The target is MLP-like protein 328 (MLP328) from Arabidopsis thaliana. The site runs along its N-terminal strand and takes in neighboring strands, a nearby helix and the loop leading into that helix. The binder is a nanobody. Nothing here rests on measurement: all structures and outcomes are computed.

Target sequence: MATSGTYVTEVPLKGSAEKHYKRWRSENHLFPDAIGHHIQGVTIHDGEWDSHGAIKIWNYTCDGKPEVFKERREIDDENMAVTFRGLEGHVMEQLKVYDVIFQFIQKSPDDIICKITMIWEKQNDDMPEPSNYMKFVKSLAADMDDHVLKA

Starting nanobody: AVQLQASGGGFVQPGGSLRLSCAASGFTFSDYAMGWFRQAPGKEREFVSAISWSGDSTYYADSVKGRFTISRDNSKNTVYLQMNSLRAEDTATYYCAADEWIRYSTPKEYDYWGQGTQVTVSS

Structure prediction before any mutation:
């Protein structure tokens, strides 16, 4: 019985893939100011803002509910991709595996795709699939778009 | 009403090729990811291939990688599966499906399903 899976989608964005990647890779401290209705805080638990292997804690609101999430990130500069590996938090009560990959791909001088891959495994068969978290991360990428162009 | 009409199946010898088509109506095709799945008699439906709404991301089961190619034409509301180097184990009913995003291991969770088209690979 499959209790795990992978979701993949794409979010169209504008501007520079490198600038969008930098925001997600290195500038998470700017998220509360830019998209504060989604993200109320991001703090460093270990490492630096721009470090491969850094551990960060996110305070966010998903489906109207405040939650906390602790992740270790992996940085892949060659592919402009950052992976957030779930360590602790509300989502980890539902899932024992929750890894989210954001990859930024330049399609033309002003058009970008953010490819979002979510790799997950339920804590048990009674837990729902994480469709709500996939909708949430899609909206983060879409709503950050205007704030990267201004930066 | 939503319809996904798969076609292009048939009888083919091992090593041969077929091209499946799935024509879609009743929803905004360009907003949806599309997938191909297959089911042999007495077996569970399994993932074959998927393509994102933009067509930029494609995925394949290991068993078909390098032999099958998924593509889409949003102007014709159609997704295709080019099947080359066919083998007897590719014999199955092939189904197309549509969803908001690609889902690998949970075929029951796709929003819409077609009726399927039979592919038979035999000498």
């Amino acid at each position: 019985m499959a209790t795990s899976g992978t979701y993949v989608t794409e979010v169209p964005l504008k501007g520079s893939a490198e600038k969008h990647y930098k925001r997600w890779r290195s500038e998470n401290h700017l998220f509360p100011d830019a998209i504060g209705h989604h993200i109320q805080g991001v703090t460093i638990h270990d490492g630096e803002w721009d470090s491969h292997g850094a551990i960060k804690i996110w305070n966010y609101t998903c489906d109207g509910k405040p939650e906390v999430f602790k992740e270790r990130r992996e940085i892949d500069d060659e592919n402009m991709a950052v992976t957030f590996r779930g360590l602790e938090g509300h989502v980890m009560e539902q899932l024992k595996v929750y890894d989210v990959i954001f990859q930024f791909i330049q399609k033309s001088p002003d058009d970008i795709i953010c490819k979002i891959t979510m790799i997950w495994e339920k804590q048990n068969d009674d837990m729902p699939e994480p469709s709500n978290y996939m909708k949430f991360v899609k909206s983060l990428a879409a709503d950050m778009d205007d704030h990267v162009l201004k930066a | 009403a939503v319809q996904l009409q798969a076609s292009g199946g048939g009888f083919v010898q091992p090593g041969g090729s077929l091209r499946l088509s799935c024509a879609a109506s009743g929803f905004t095709f360009s907003d949806y990811a599309m997938g191909w799945f297959r089911q042999a008699p007495g077996k569970e439906r399994e993932f074959v291939s998927a393509i994102s709404w933009s067509g930029d991301s494609t995925y394949y089961a290991d068993s078909v990688k390098g032999r099958f190619t998924i593509s889409r034409d949003n102007s014709k509301n159609t997704v295709y599966l080019q099947m080359n180097s066919l083998r007897a184990e590719d014999t199955a009913t092939y189904y197309c499906a549509a969803d908001e995003w690609i889902r690998y291991s949970t075929p029951k969770e796709y929003d819409y399903w077609g009726q399927g088209t039979q592919v038979t690979v035999s000498s």

Numbering is sequential along each chain and follows no antibody scheme. At the start, the binder's CDR2 hydrogen-bonds to target E10 through S52, W53, S54 and S57. In CDR3, W101 lies between the target's strand and helix, while I102 and Y104 pair backbone to backbone with target V8 and T6. Each candidate is made from the best design so far, called the parent sequence.

Compare the R103T/T106L candidate with the parent sequence: which binds more tightly?

Prediction: Neither; they look equivalent, and the parent stays. In CDR3, T103 still rests against target Y7 but cannot form arginine's salt bridge to E129. L106 gives up threonine's packing against target W120 and E129 and only grazes A2 and S4. These lost contacts appear dispensable here.

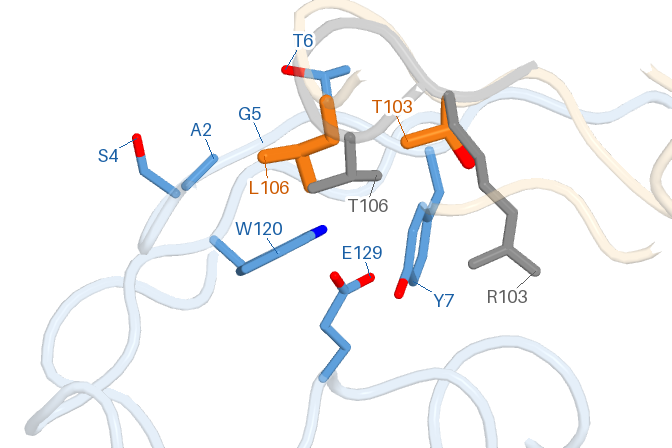
R103T and T106L, with old side chains in gray, new ones in orange and target residues, including Y7, W120 and E129, in blue. Here and below, any dashes link polar atoms that lie close in one sampled model; the discussion ignores those that don't recur across predictions.

Does binding rise after D56M/E109H?

Prediction: No, it stays flat, and neither edit is kept. In CDR2, D56 forms a salt bridge with target K107 but sits near the negative E10; methionine instead packs against both, plus I105 and I113. In CDR3, H109 replaces a like-charge pairing with a hydrogen bond to target E129, while binder T106 loses contact with that residue. Gains and losses may cancel.

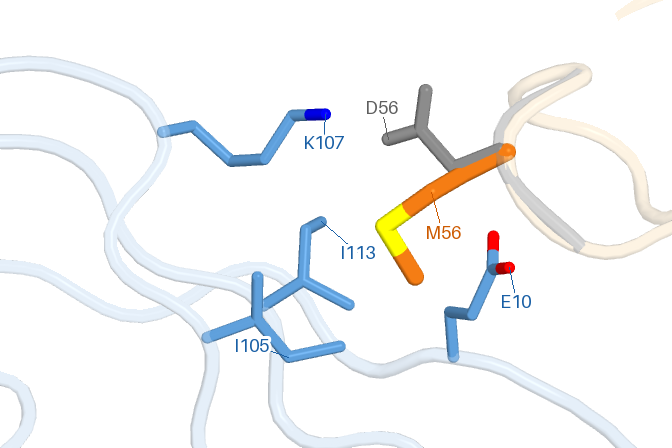
D56M beside target E10, I105, K107 and I113.

Would the S57E/R103T candidate outcompete the parent sequence for the target?

Prediction: Yes, plausibly it would, and both edits carry forward. Binder position 57 trades its hydrogen bond to target E10 for packing and a salt bridge with K115, despite placing a negative charge near E10. T103 again keeps target Y7 and loses E129. The new salt bridge may explain the gain, but neither edit is tested alone.

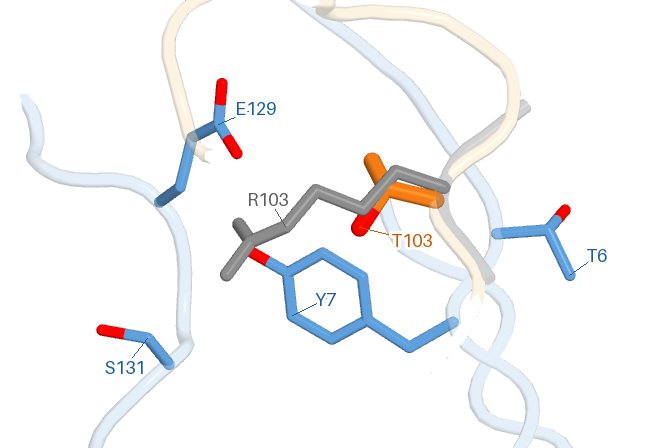
R103T beside target T6, Y7, E129 and S131.

Which binds more tightly, the S105G candidate or the parent sequence?

Prediction: The candidate does, and it becomes the parent. Serine at this CDR3 position brushes target A2, S4, G5, T6 and W120; glycine brushes only S4 and G5. The neighboring binder T106 gains a hydrogen bond to the backbone of target S4. Glycine's small size and backbone freedom may let the loop settle better against the strand.

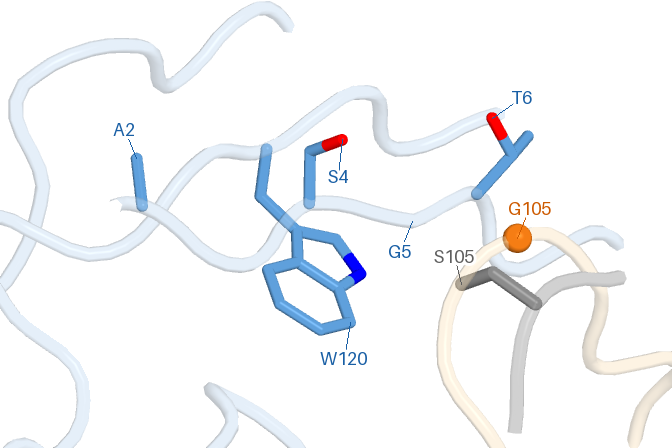
S105G beside target A2, S4, G5, T6 and W120.

Does binding rise after E57S/T103S/G105S?

Prediction: No, it falls, so the parent stays. S57 regains the hydrogen bond to target E10 but loses the K115 salt bridge. S103, like threonine, lies against target Y7. S105 presses on target G5, and binder T106 loses its bond to S4. Undoing the helpful glycine probably contributes, though the three effects cannot be separated.

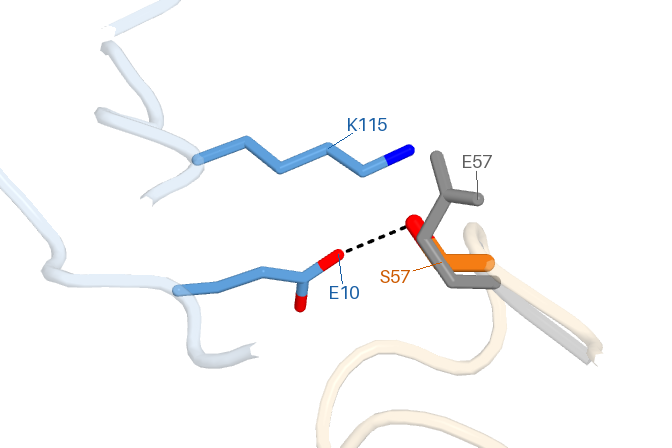
E57S beside target E10 and K115.

Would the E57S/D99E/G105S candidate outcompete the parent sequence?

Prediction: No, plausibly it would lose by a wide margin, and it is dropped. S57 again exchanges target K115 for E10, while S105 contacts target G5 and hydrogen-bonds to the S4 backbone. CDR3 position 99 makes no lasting target contact with either side chain. The contacts do not explain so large a fall; the longer glutamate might disturb the loop's shape.

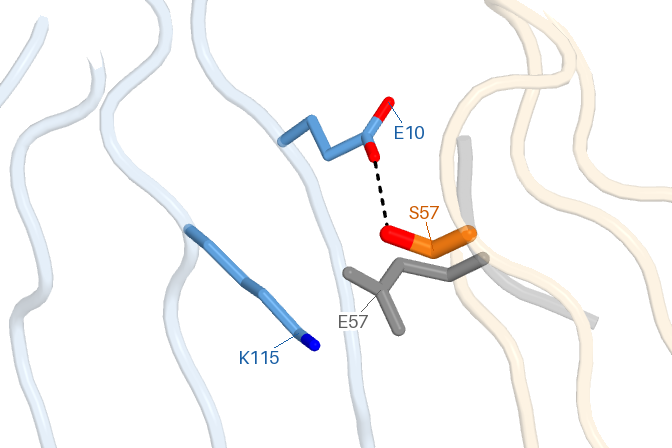
E57S with target E10 and K115.

Compare the E57T/T103R/Y104L/K108D/E109Q candidate with the parent sequence: which binds more tightly?

Prediction: The candidate does, and all five edits carry forward. T57 gives up the salt bridge to target K115 and hydrogen-bonds to E10. R103 restores the salt bridge to target E129 and adds a hydrogen bond to its packing against Y7. L104 keeps tyrosine's backbone bond and packing with target T6.

Further along CDR3, D108 loses lysine's light touch on target Y7 and E129, while Q109 gains contact with E129. Binder T106 also reaches E129 but loses its bond to target S4. Closer engagement around E129 is a reasonable explanation, but no single edit can take the credit.

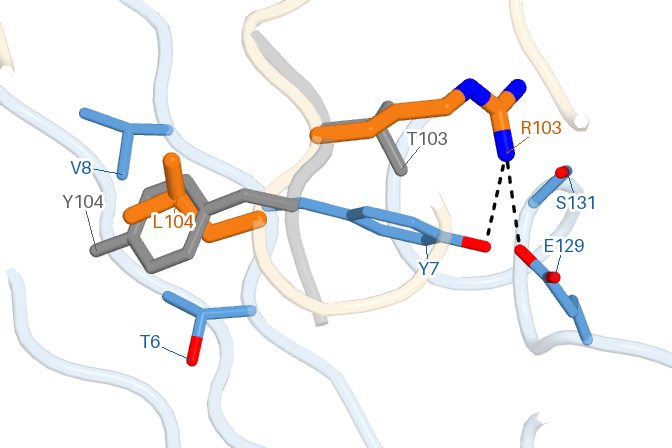
T103R and Y104L beside target T6, Y7, V8, E129 and S131.

Does binding rise after L104F?

Prediction: No, it stays level, and leucine remains. Phenylalanine makes the same backbone bond and packing with target T6. Elsewhere, binder I102 and T106 lose their packing against target V8 and W120, and R103 loses its hydrogen bond to Y7, while T106 gains one to E129. Backbone pairing may matter more at 104 than the choice between these hydrophobic side chains.

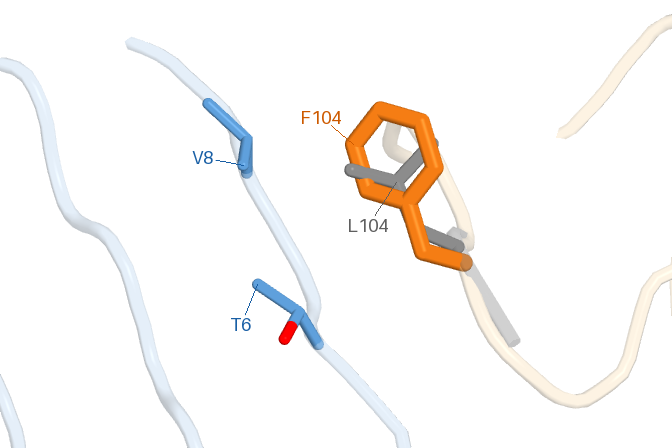
L104F beside target T6 and V8.

Would the T106S/P107F candidate outcompete the parent sequence?

Prediction: Plausibly not; they look evenly matched, and the parent stays. S106 keeps contact with target W120 and replaces packing against E129 with a hydrogen bond. Neither proline nor phenylalanine at 107 steadily touches the target. Possibly offsetting the new bond, binder D108 approaches the like-charged E129, Q109 loses contact with it, and R103 loses its hydrogen bond to target Y7.

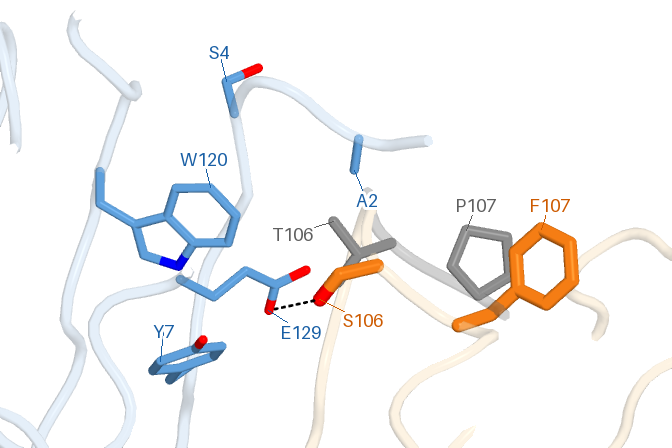
T106S and P107F with target A2, S4, Y7, W120 and E129.

Which binds more tightly, the D31E/L104F candidate or the parent sequence?

Prediction: The parent does, and it is retained. Position 31, in CDR1, has no stable target contact before or after. F104 preserves the contacts with target T6. Binder Y59 gains a hydrogen bond to target K115, but I102 loses its packing against V8, and T106 against W120 and E129. Since L104F alone is neutral, suspicion falls on D31E or the combination, though no direct contact explains it.

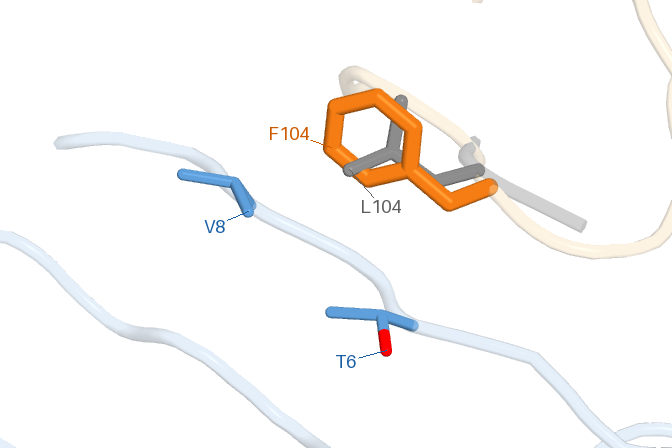
L104F with target T6 and V8.

Does binding rise after T57E/I102W/R103T?

Prediction: No, it falls sharply, and the edits are discarded. In the parent, T57 bonds to target E10, I102 pairs with and packs against V8, and R103 holds Y7 and E129. The candidate has no reliable bound structure, so its contacts cannot be read. E57 and T103 are tolerated together in earlier parents, which suggests, without proving, that bulky W102 disrupts the strand pairing.

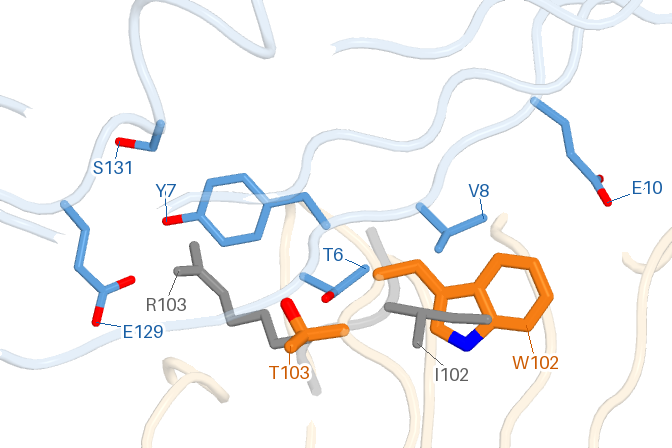
I102W and R103T with target T6, Y7, V8, E10, E129 and S131.

Would the S30D/T106S/P107F candidate outcompete the parent sequence?

Prediction: Yes, plausibly, though only slightly, and it becomes the parent. S106 again keeps target W120 and hydrogen-bonds to E129, with binder D108 near that same negative charge. Positions 30, in CDR1, and 107 make no persistent target contact before or after. Only S30D distinguishes this candidate from the neutral T106S/P107F, so it may supply the small gain, for reasons the contacts leave unclear.

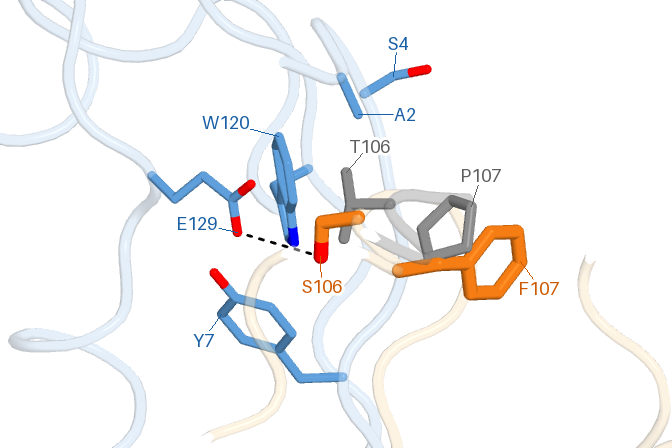
T106S and P107F near target A2, S4, Y7, W120 and E129.

Compare the T57K candidate with the parent sequence: which binds more tightly?

Prediction: The parent does, by a large margin, and threonine stays. Lysine loses the hydrogen bond to target E10 and lies against the positive K115. Binder Y59 and I102 also lose their packing against target V8. Although lysine might seem a natural partner for E10, its long side chain appears to meet repulsion from K115 and unsettle the neighboring contacts.

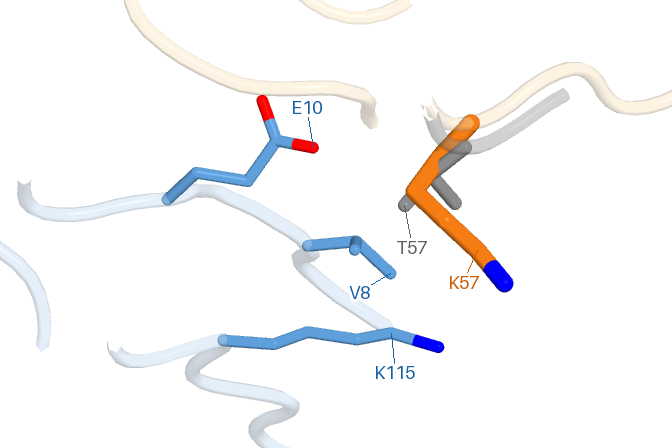
T57K beside target V8, E10 and K115.

Does binding rise after D31E/G55D?

Prediction: No, it stays flat, and neither edit is kept. Neither position 31 in CDR1 nor 55 in CDR2 steadily contacts the target in either form. Binder W53 gains a hydrogen bond to target E10, and D56 gains packing against I113, without evident benefit. D31E therefore does not always accompany a loss.

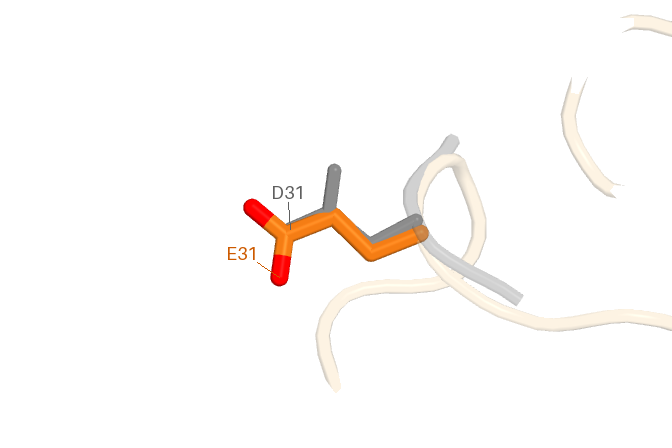
D31E, with no target residue close enough to be drawn.

The best design overall is the candidate produced by S30D/T106S/P107F. Relative to the start it carries S30D/S57T/Y104L/S105G/T106S/P107F/K108D/E109Q. It is predicted to bind far better than the starting nanobody, and its interface is modelled with confidence.

Final sequence: AVQLQASGGGFVQPGGSLRLSCAASGFTFDDYAMGWFRQAPGKEREFVSAISWSGDTTYYADSVKGRFTISRDNSKNTVYLQMNSLRAEDTATYYCAADEWIRLGSFDQYDYWGQGTQVTVSS

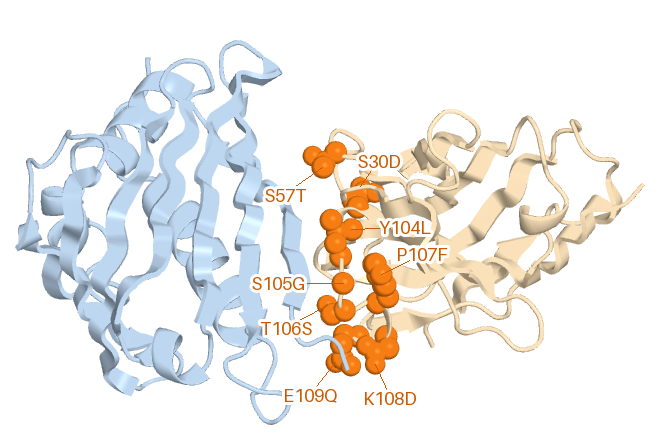
The final complex, with the target in pale blue, the binder in pale orange and side chains that differ from the start as orange spheres.

The predictions favor a CDR3 that pairs its backbone with target V8 and T6, using isoleucine at 102 and a hydrophobic residue such as leucine at 104. Glycine at 105 is the one gain shown by a single edit. Arginine at 103 suits target Y7 and E129, though threonine is tolerated, and serine or threonine at 106 fits beside W120 and E129. Binder W53 and W101 provide broad packing, although no edit tests them.

In CDR2, the predictions favor small hydroxyl side chains around target E10: the unedited S52 and S54, and threonine at 57, where glutamate is a workable alternative that reaches K115. They argue clearly against lysine at 57 and, less certainly because other edits come with them, against tryptophan at 102 and glutamate at 99.